User: What chemical problem does this site on a Bacteroidota HMA domain-containing protein pose for a nanobody?

Reply: Its helices and loops mix small and hydrophobic residues with charged ones, so a binder has to cover nonpolar surface without burying polar groups unpaired. Structures and outcomes here are all computed, and no experiment supports them.

User: Here is the target: MKTLKIFIILLVLTTGIAKAQFTKAELQVSGLTCALCAKAAEKSLKSLPFIGEIKTDLIRNTYLLTFKPGEQVNFDQISKKVRDAGFFVNNLKATFNFAGIQVADNHFSYGGDTFQLMNAGKSPEGETALTIIDKGFAPKSVSKKYLGQLADTPASGSGRVYHVAI

And the starting nanobody, our first template: QVQLQESGGGLVQAGGSLRLSCAKSGRTSGIVAMGWFRQAPGKEREFVAAIFLNIGFTNYADSVKGRFTILRDKGMNTAYLQMNSLEPEDTAVYYCAAARRGGGFDEKNLFWGQGTQVTVSS

The two are predicted to dock like this:
Amino acid sequence: MKTLKIFIILLVLTTGIAKAQFTKAELQVSGLTCALCAKAAEKSLKSLPFIGEIKTDLIRNTYLLTFKPGEQVNFDQISKKVRDAGFFVNNLKATFNFAGIQVADNHFSYGGDTFQLMNAGKSPEGETALTIIDKGFAPKSVSKKYLGQLADTPASGSGRVYHVAI
Amino acid sequence: QVQLQESGGGLVQAGGSLRLSCAKSGRTSGIVAMGWFRQAPGKEREFVAAIFLNIGFTNYADSVKGRFTILRDKGMNTAYLQMNSLEPEDTAVYYCAAARRGGGFDEKNLFWGQGTQVTVSS
């Protein structure tokens, strides 16, 4: 009985080897200056099925989002939930584990989405924080700064394309 | 400026109910939350309830939980405070407040109505 339980626990641990996925994000929200405001934004974000734990820092106006393993993360939905609560995304830095992901021409695909690396000097490895710079994820000054670069780098294929910086 | 018009205050006996209304008008763009504060004689103004208009999220002071309900109309132009099981300690001037995006729900950053008197007799 005890040996079978130990064996089952060990099997679960070995099957928990890290895979290519988004694991967490640091979300900074503009206008989040009070506890009530923070609870409203948190409640809105918690309605998303791929979000697990949320840790809130009112001093920095940030949320640490932990994503559920194996769930597909939808960043446009994160931005929408922040706006629905009456706030704006100021910065979204999402950590991606590049295990087994091939980056070609500064692009990689994950979960049906394409991600364009705007400033990677060489292929990222392991857990790497990616800052999303698209409209709805950054202040206008930041997204305008990259507009020329976005126009000069054609998006591939179909589906949603996110532009990210390291 | 956003303008807040309150109504529904008055005199009620203990155990009774009242419904306060607050309609916003004027420069309402960017108003994301509405709520109520109250000030009893000799006391500081205190938070009562708030609602975030787009998402329907509500929050209440502990002293009114279970007795008061904050609601909004479908047009998100009016907030209501349904006050049930009123007690003499609920006697106060009730102020509607509104928060603009980015300002928070801090008293110094809020837009205020004129206040409406609620009096609960024993």
């Amino acid at each position: 009985m005890k040996t079978l339980k130990i064996f089952i626990i060990l099997l679960v641990l070995t099957t928990g080897i890290a895979k290519a996925q988004f694991t967490k994000a640091e979300l900074q929200v503009s206008g989040l200056t009070c506890a009530l405001c923070a609870k409203a934004a948190e409640k809105s974000l918690k309605s998303l099925p791929f979000i697990g734990e949320i840790k809130t820092d009112l001093i920095r106006n940030t949320y640490l989002l932990t994503f559920k393993p194996g769930e597909q993360v939808n960043f446009d939905q994160i931005s929408k939930k922040v706006r629905d609560a009456g706030f704006f995304v100021n910065n979204l830095k999402a950590t991606f584990n590049f295990a087994g992901i091939q980056v070609a021409d500064n692009h990689f695909s994950y979960g049906g989405d394409t991600f364009q690396l705007m400033n990677a000097g060489k292929s990222p490895e392991g857990e790497t924080a990616l800052t999303i710079i698209d409209k709805g994820f950054a202040p206008k000054s930041v997204s305008k700064k990259y507009l020329g670069q976005l126009a000069d780098t054609p998006a591939s294929g179909s589906g949603r394309v996110y532009h990210v910086a390291i | 400026q956003v303008q807040l018009q309150e109504s529904g205050g008055g005199l009620v006996q203990a155990g009774g109910s009242l419904r306060l209304s607050c309609a916003k008008s004027g420069r309402t763009s960017g108003i994301v939350a509405m709520g109520w504060f109250r000030q009893a004689p000799g006391k500081e103004r205190e938070f009562v309830a708030a609602i975030f208009l787009n998402i329907g999220f509500t929050n209440y002071a502990d002293s009114v939980k279970g007795r008061f309900t904050i609601l909004r109309d479908k047009g998100m132009n009016t907030a209501y405070l349904q006050m049930n099981s009123l007690e003499p300690e609920d006697t106060a001037v009730y102020y509607c407040a509104a928060a603009r995006r980015g300002g928070g729900f801090d008293e110094k950053n809020l837009f205020w109505g004129q206040g409406t008197q609620v009096t609960v007799s024993s």

Numbering runs sequentially along each chain. What does F57->L in the binder's CDR2 do?

Reply: It ranks worse. F57 lies against target L36, K39, A40 and K43, while the leucine design has no reliable placement. A broad ring probably covers this helix face, including the lysines' carbon chains, better than leucine can.

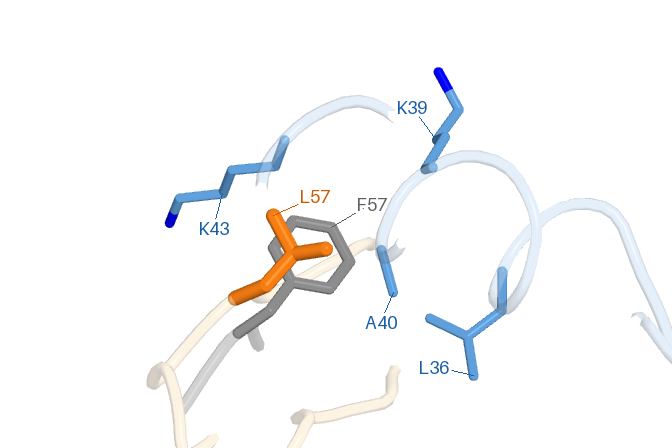
F57->L beside target L36, K39, A40 and K43, with the old side chain gray, the new one orange and target residues blue. Only one of the repeated predictions is pictured each time, with dashes for its possible hydrogen bonds; the text goes by what most predictions agree on, which may be fewer bonds.

User: What about F105->D in CDR3?

Reply: Predicted binding is reduced. F105 only grazes target C37, yet with aspartate the complex becomes uncertain. A charge may be unwelcome in these largely nonpolar surroundings.

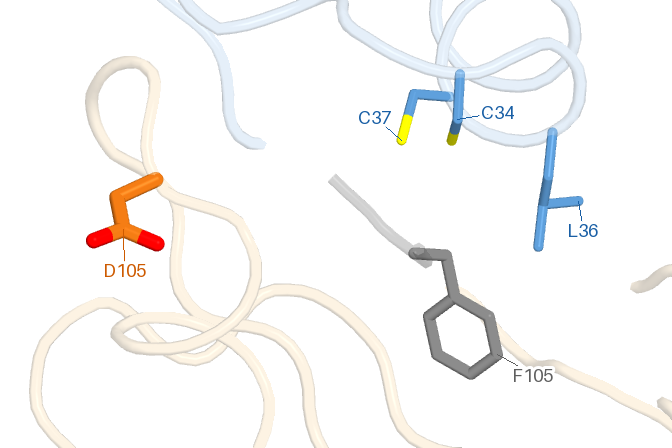
F105->D laid onto the template's pose, near target C34, L36 and C37.

User: And F105->G?

Reply: The calculation disfavors it and finds no convincing pose. Glycine adds no charge, so losing the ring may be enough, despite its faint contact with target C37.

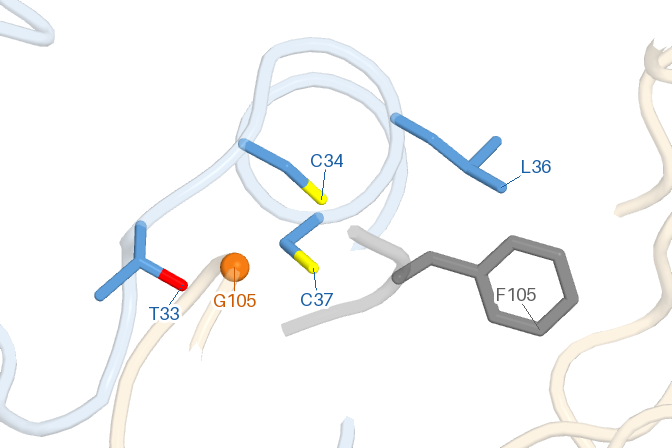
F105->G overlaid on the template's pose, near target T33, C34, L36 and C37.

User: How does I55->H in CDR2 fare?

Reply: The swap is predicted to be harmful. I55 nestles against target A40, D84 and A85, whereas the histidine design cannot be placed with confidence. A flat, polar ring plausibly suits the alanine methyl groups less well.

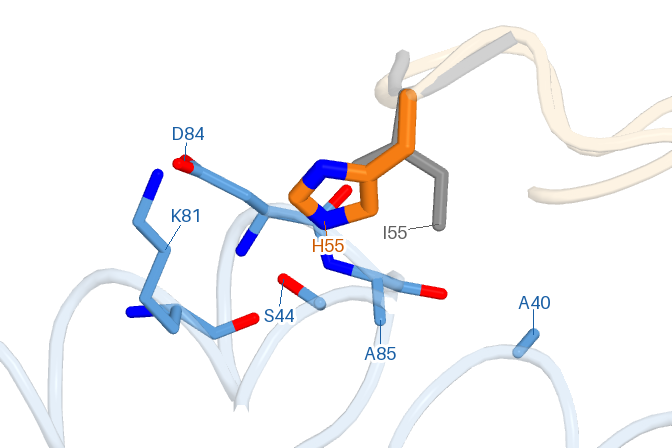
I55->H laid onto the template's pose, near target A40, S44, D84 and A85.

User: What happens with F105->I?

Reply: This design ranks worse, with no dependable pose. Isoleucine is hydrophobic, so that property alone seems insufficient. The ring may support the binder's own loop, since its light touch on target C37 explains little.

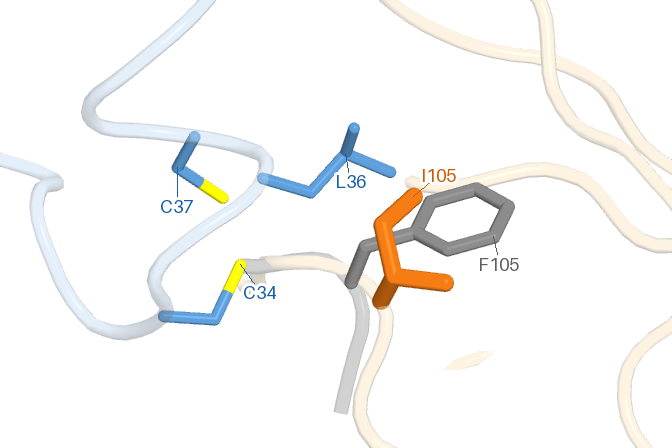
F105->I beside target C34, L36 and C37.

User: And G104->Y, next door?

Reply: It is disfavored by the calculation. G104 skims target G31 and C37, and with tyrosine the docking is unresolved. There may be no room for so large a ring.

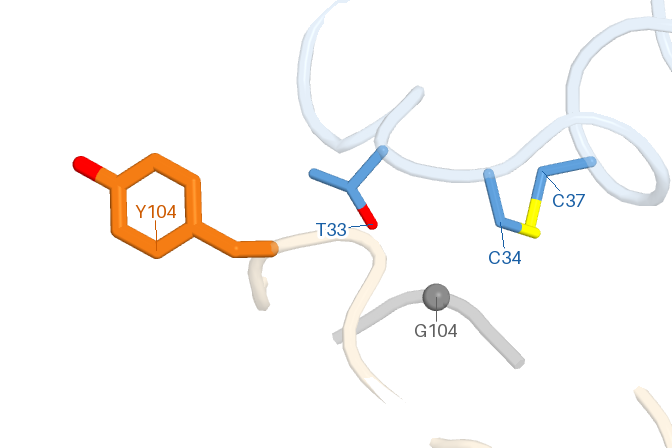
G104->Y overlaid on the template's pose, near target T33, C34 and C37.

User: What does F57->I do?

Reply: Predicted binding is reduced. No trustworthy arrangement replaces the ring's contacts with target L36, K39, A40 and K43. Both isoleucine and leucine fall short, suggesting a need for aromatic size or shape.

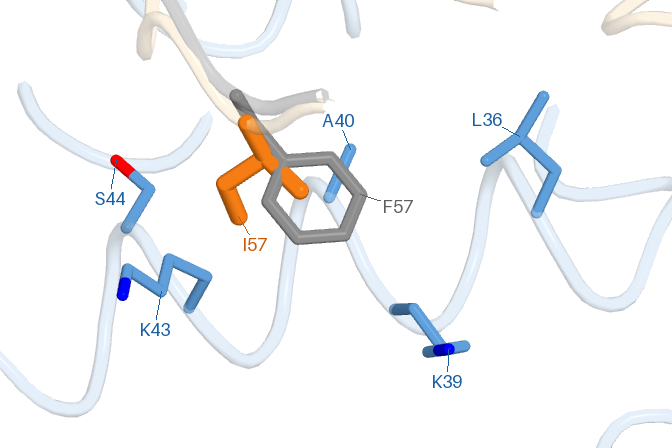
F57->I laid onto the template's pose, near target L36, K39, A40 and K43.

User: How about V32->S in CDR1?

Reply: It ranks far better and becomes the template. Valine rests against target G86, while serine only brushes it. Less contact hardly explains the gain, but a small polar side chain may sit more comfortably by the exposed backbone of a glycine.

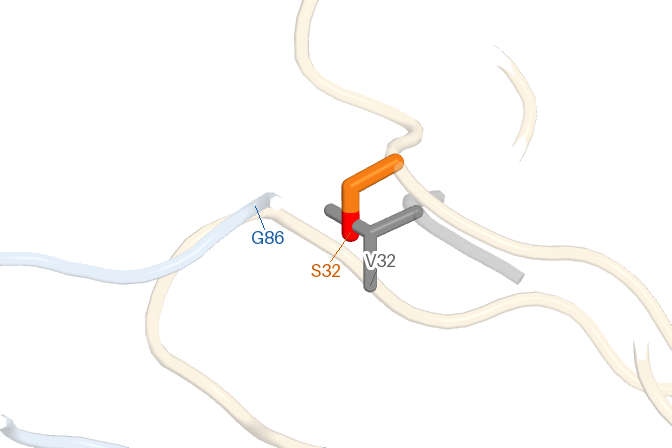
V32->S beside target G86.

User: And D106->V in CDR3?

Reply: This one is predicted to be harmful, so D106 stays. Aspartate contacts target T33, and valine reaches C34 as well. The added contact does not account for the result; perhaps the carboxylate helps organize the loop or prefers this spot's exposure to water.

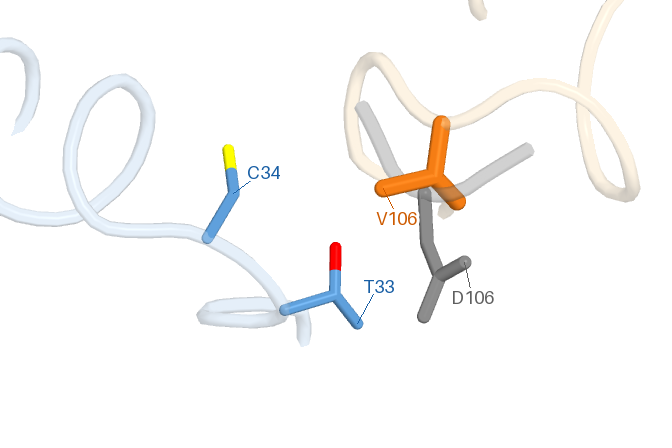
D106->V beside target T33 and C34.

User: What comes of R101->Q in CDR3?

Reply: Predicted binding is improved, and Q101 joins the template. Arginine lies against target G86 and F88. Glutamine keeps those contacts and adds hydrogen bonds to the backbone of target R83 and F87. Its shorter, neutral side chain ends in an amide that can both donate and accept, which probably suits these backbone groups.

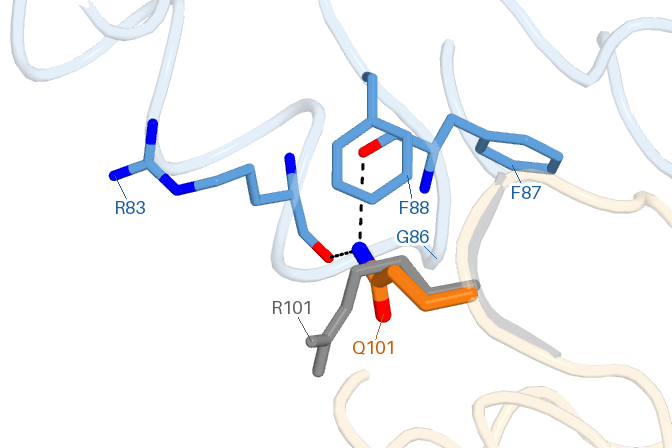
R101->Q beside target R83, G86, F87 and F88.

User: What if S32->V restores the valine?

Reply: The design ranks far worse, so serine stays. In this template either residue sits against target G86, and the contacts do not tell them apart. Still, the preference for serine holds with either arginine or glutamine at binder position 101.

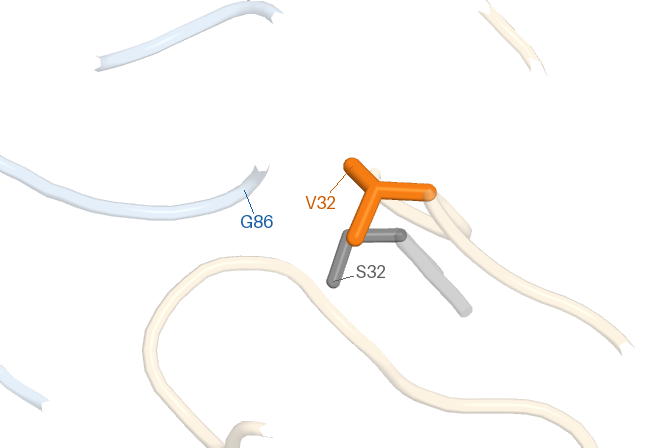
S32->V beside target G86.

User: And N54->L in CDR2?

Reply: Predicted binding is essentially unchanged, and the template keeps N54. Asparagine grazes target D84, and leucine makes fuller contact. A hydrocarbon offers a carboxylate no polar partner, which may be why the closer fit earns nothing.

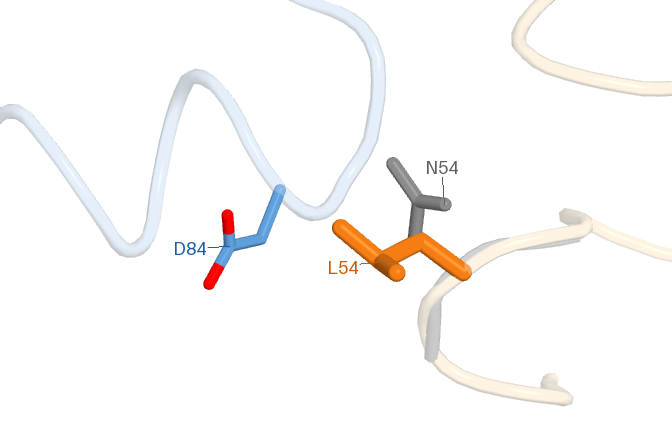
N54->L beside target D84.

User: How does G104->P do?

Reply: The calculation favors it, and it enters the template. Glycine lightly touches target G31, T33, C37 and F87, while proline settles against G31. Its compact ring may stiffen CDR3 in a useful shape and fit where tyrosine seemingly cannot.

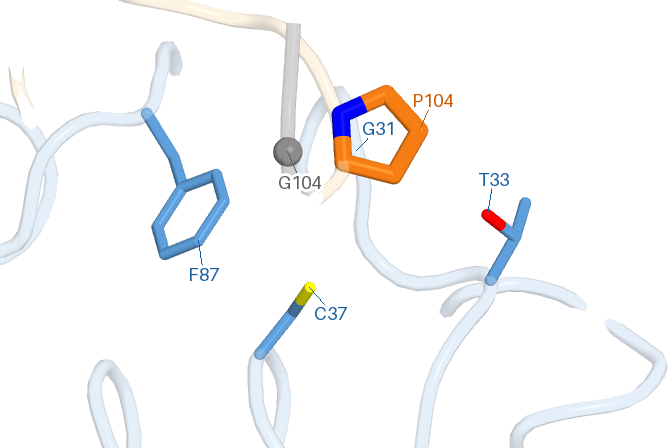
G104->P beside target G31, T33, C37 and F87.

User: What about A50->L in CDR2?

Reply: Predicted binding is greatly reduced. Alanine just reaches target L36. Leucine presses against it, but binder F52 and F105 both lose their contact with L36. The extra bulk apparently crowds out the aromatic rings around that residue.

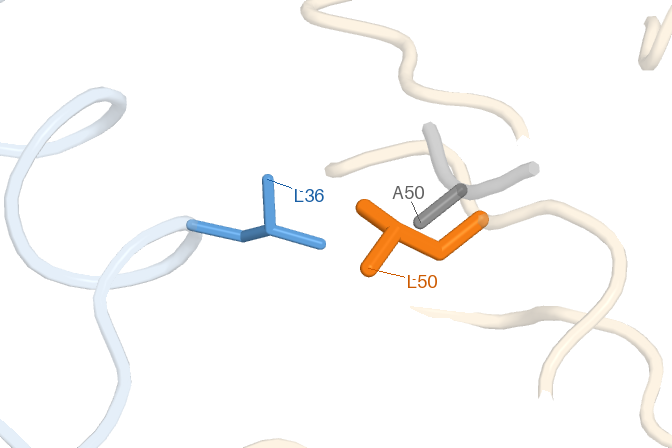
A50->L beside target L36.

User: And I55->L?

Reply: It ranks far worse. Leucine retains target D84 and A85 but loses A40. Isoleucine branches nearer the backbone, which probably lets it bridge the alanines on neighboring helices. Together with the histidine result, this points to a need for a particular shape.

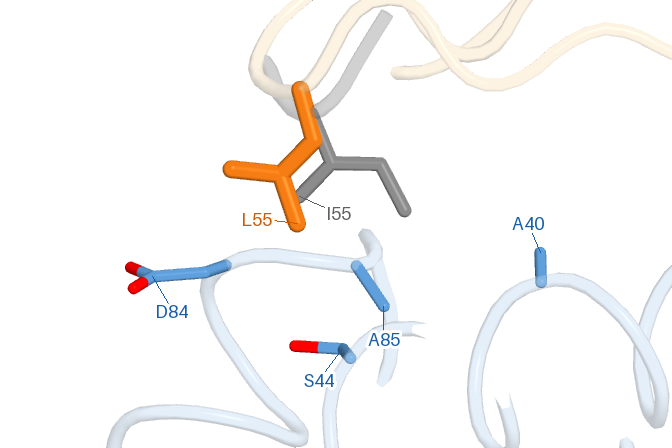
I55->L beside target A40, S44, D84 and A85.

User: Which design is best overall?

Reply: The one carrying V32->S, R101->Q and G104->P. It ranks far better than the start, although its predicted interface is only moderately confident.

Its sequence is: QVQLQESGGGLVQAGGSLRLSCAKSGRTSGISAMGWFRQAPGKEREFVAAIFLNIGFTNYADSVKGRFTILRDKGMNTAYLQMNSLEPEDTAVYYCAAARQGGPFDEKNLFWGQGTQVTVSS

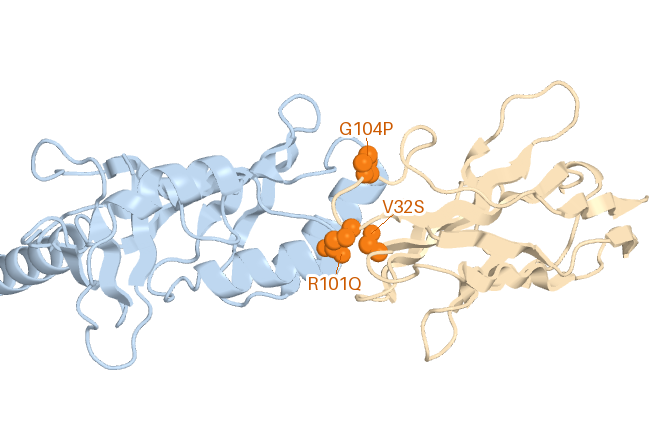
The final complex, with the target pale blue, the binder pale orange and side chains that differ from the start as orange spheres.

User: So what does this target want from a binder?

Reply: The predictions favor a closely fitted, mostly hydrophobic cover for the helices. Binder F47, F52, N59 and F105 surround target L36, with F52 also reaching A40 and F87. Binder F57 covers target K39, A40 and K43, and I55 spans A40, D84 and A85. Phenylalanine is preferred at 57 and 105, and isoleucine at 55, over every replacement tried.

Around the target's loops, the predictions favor compact residues and backbone hydrogen bonds. Binder S32 sits by target G86, Q101 bonds to the backbone of R83 and F87, and P104 meets G31. The backbone of binder G102 also bonds to target S30 and G86, though no swap tests it.

They argue against extra bulk at binder position 50, tyrosine at 104, and valine at 32 or 106. Added hydrophobic contact alone is a poor guide, as it brings no predicted gain at 50, 54 or 106.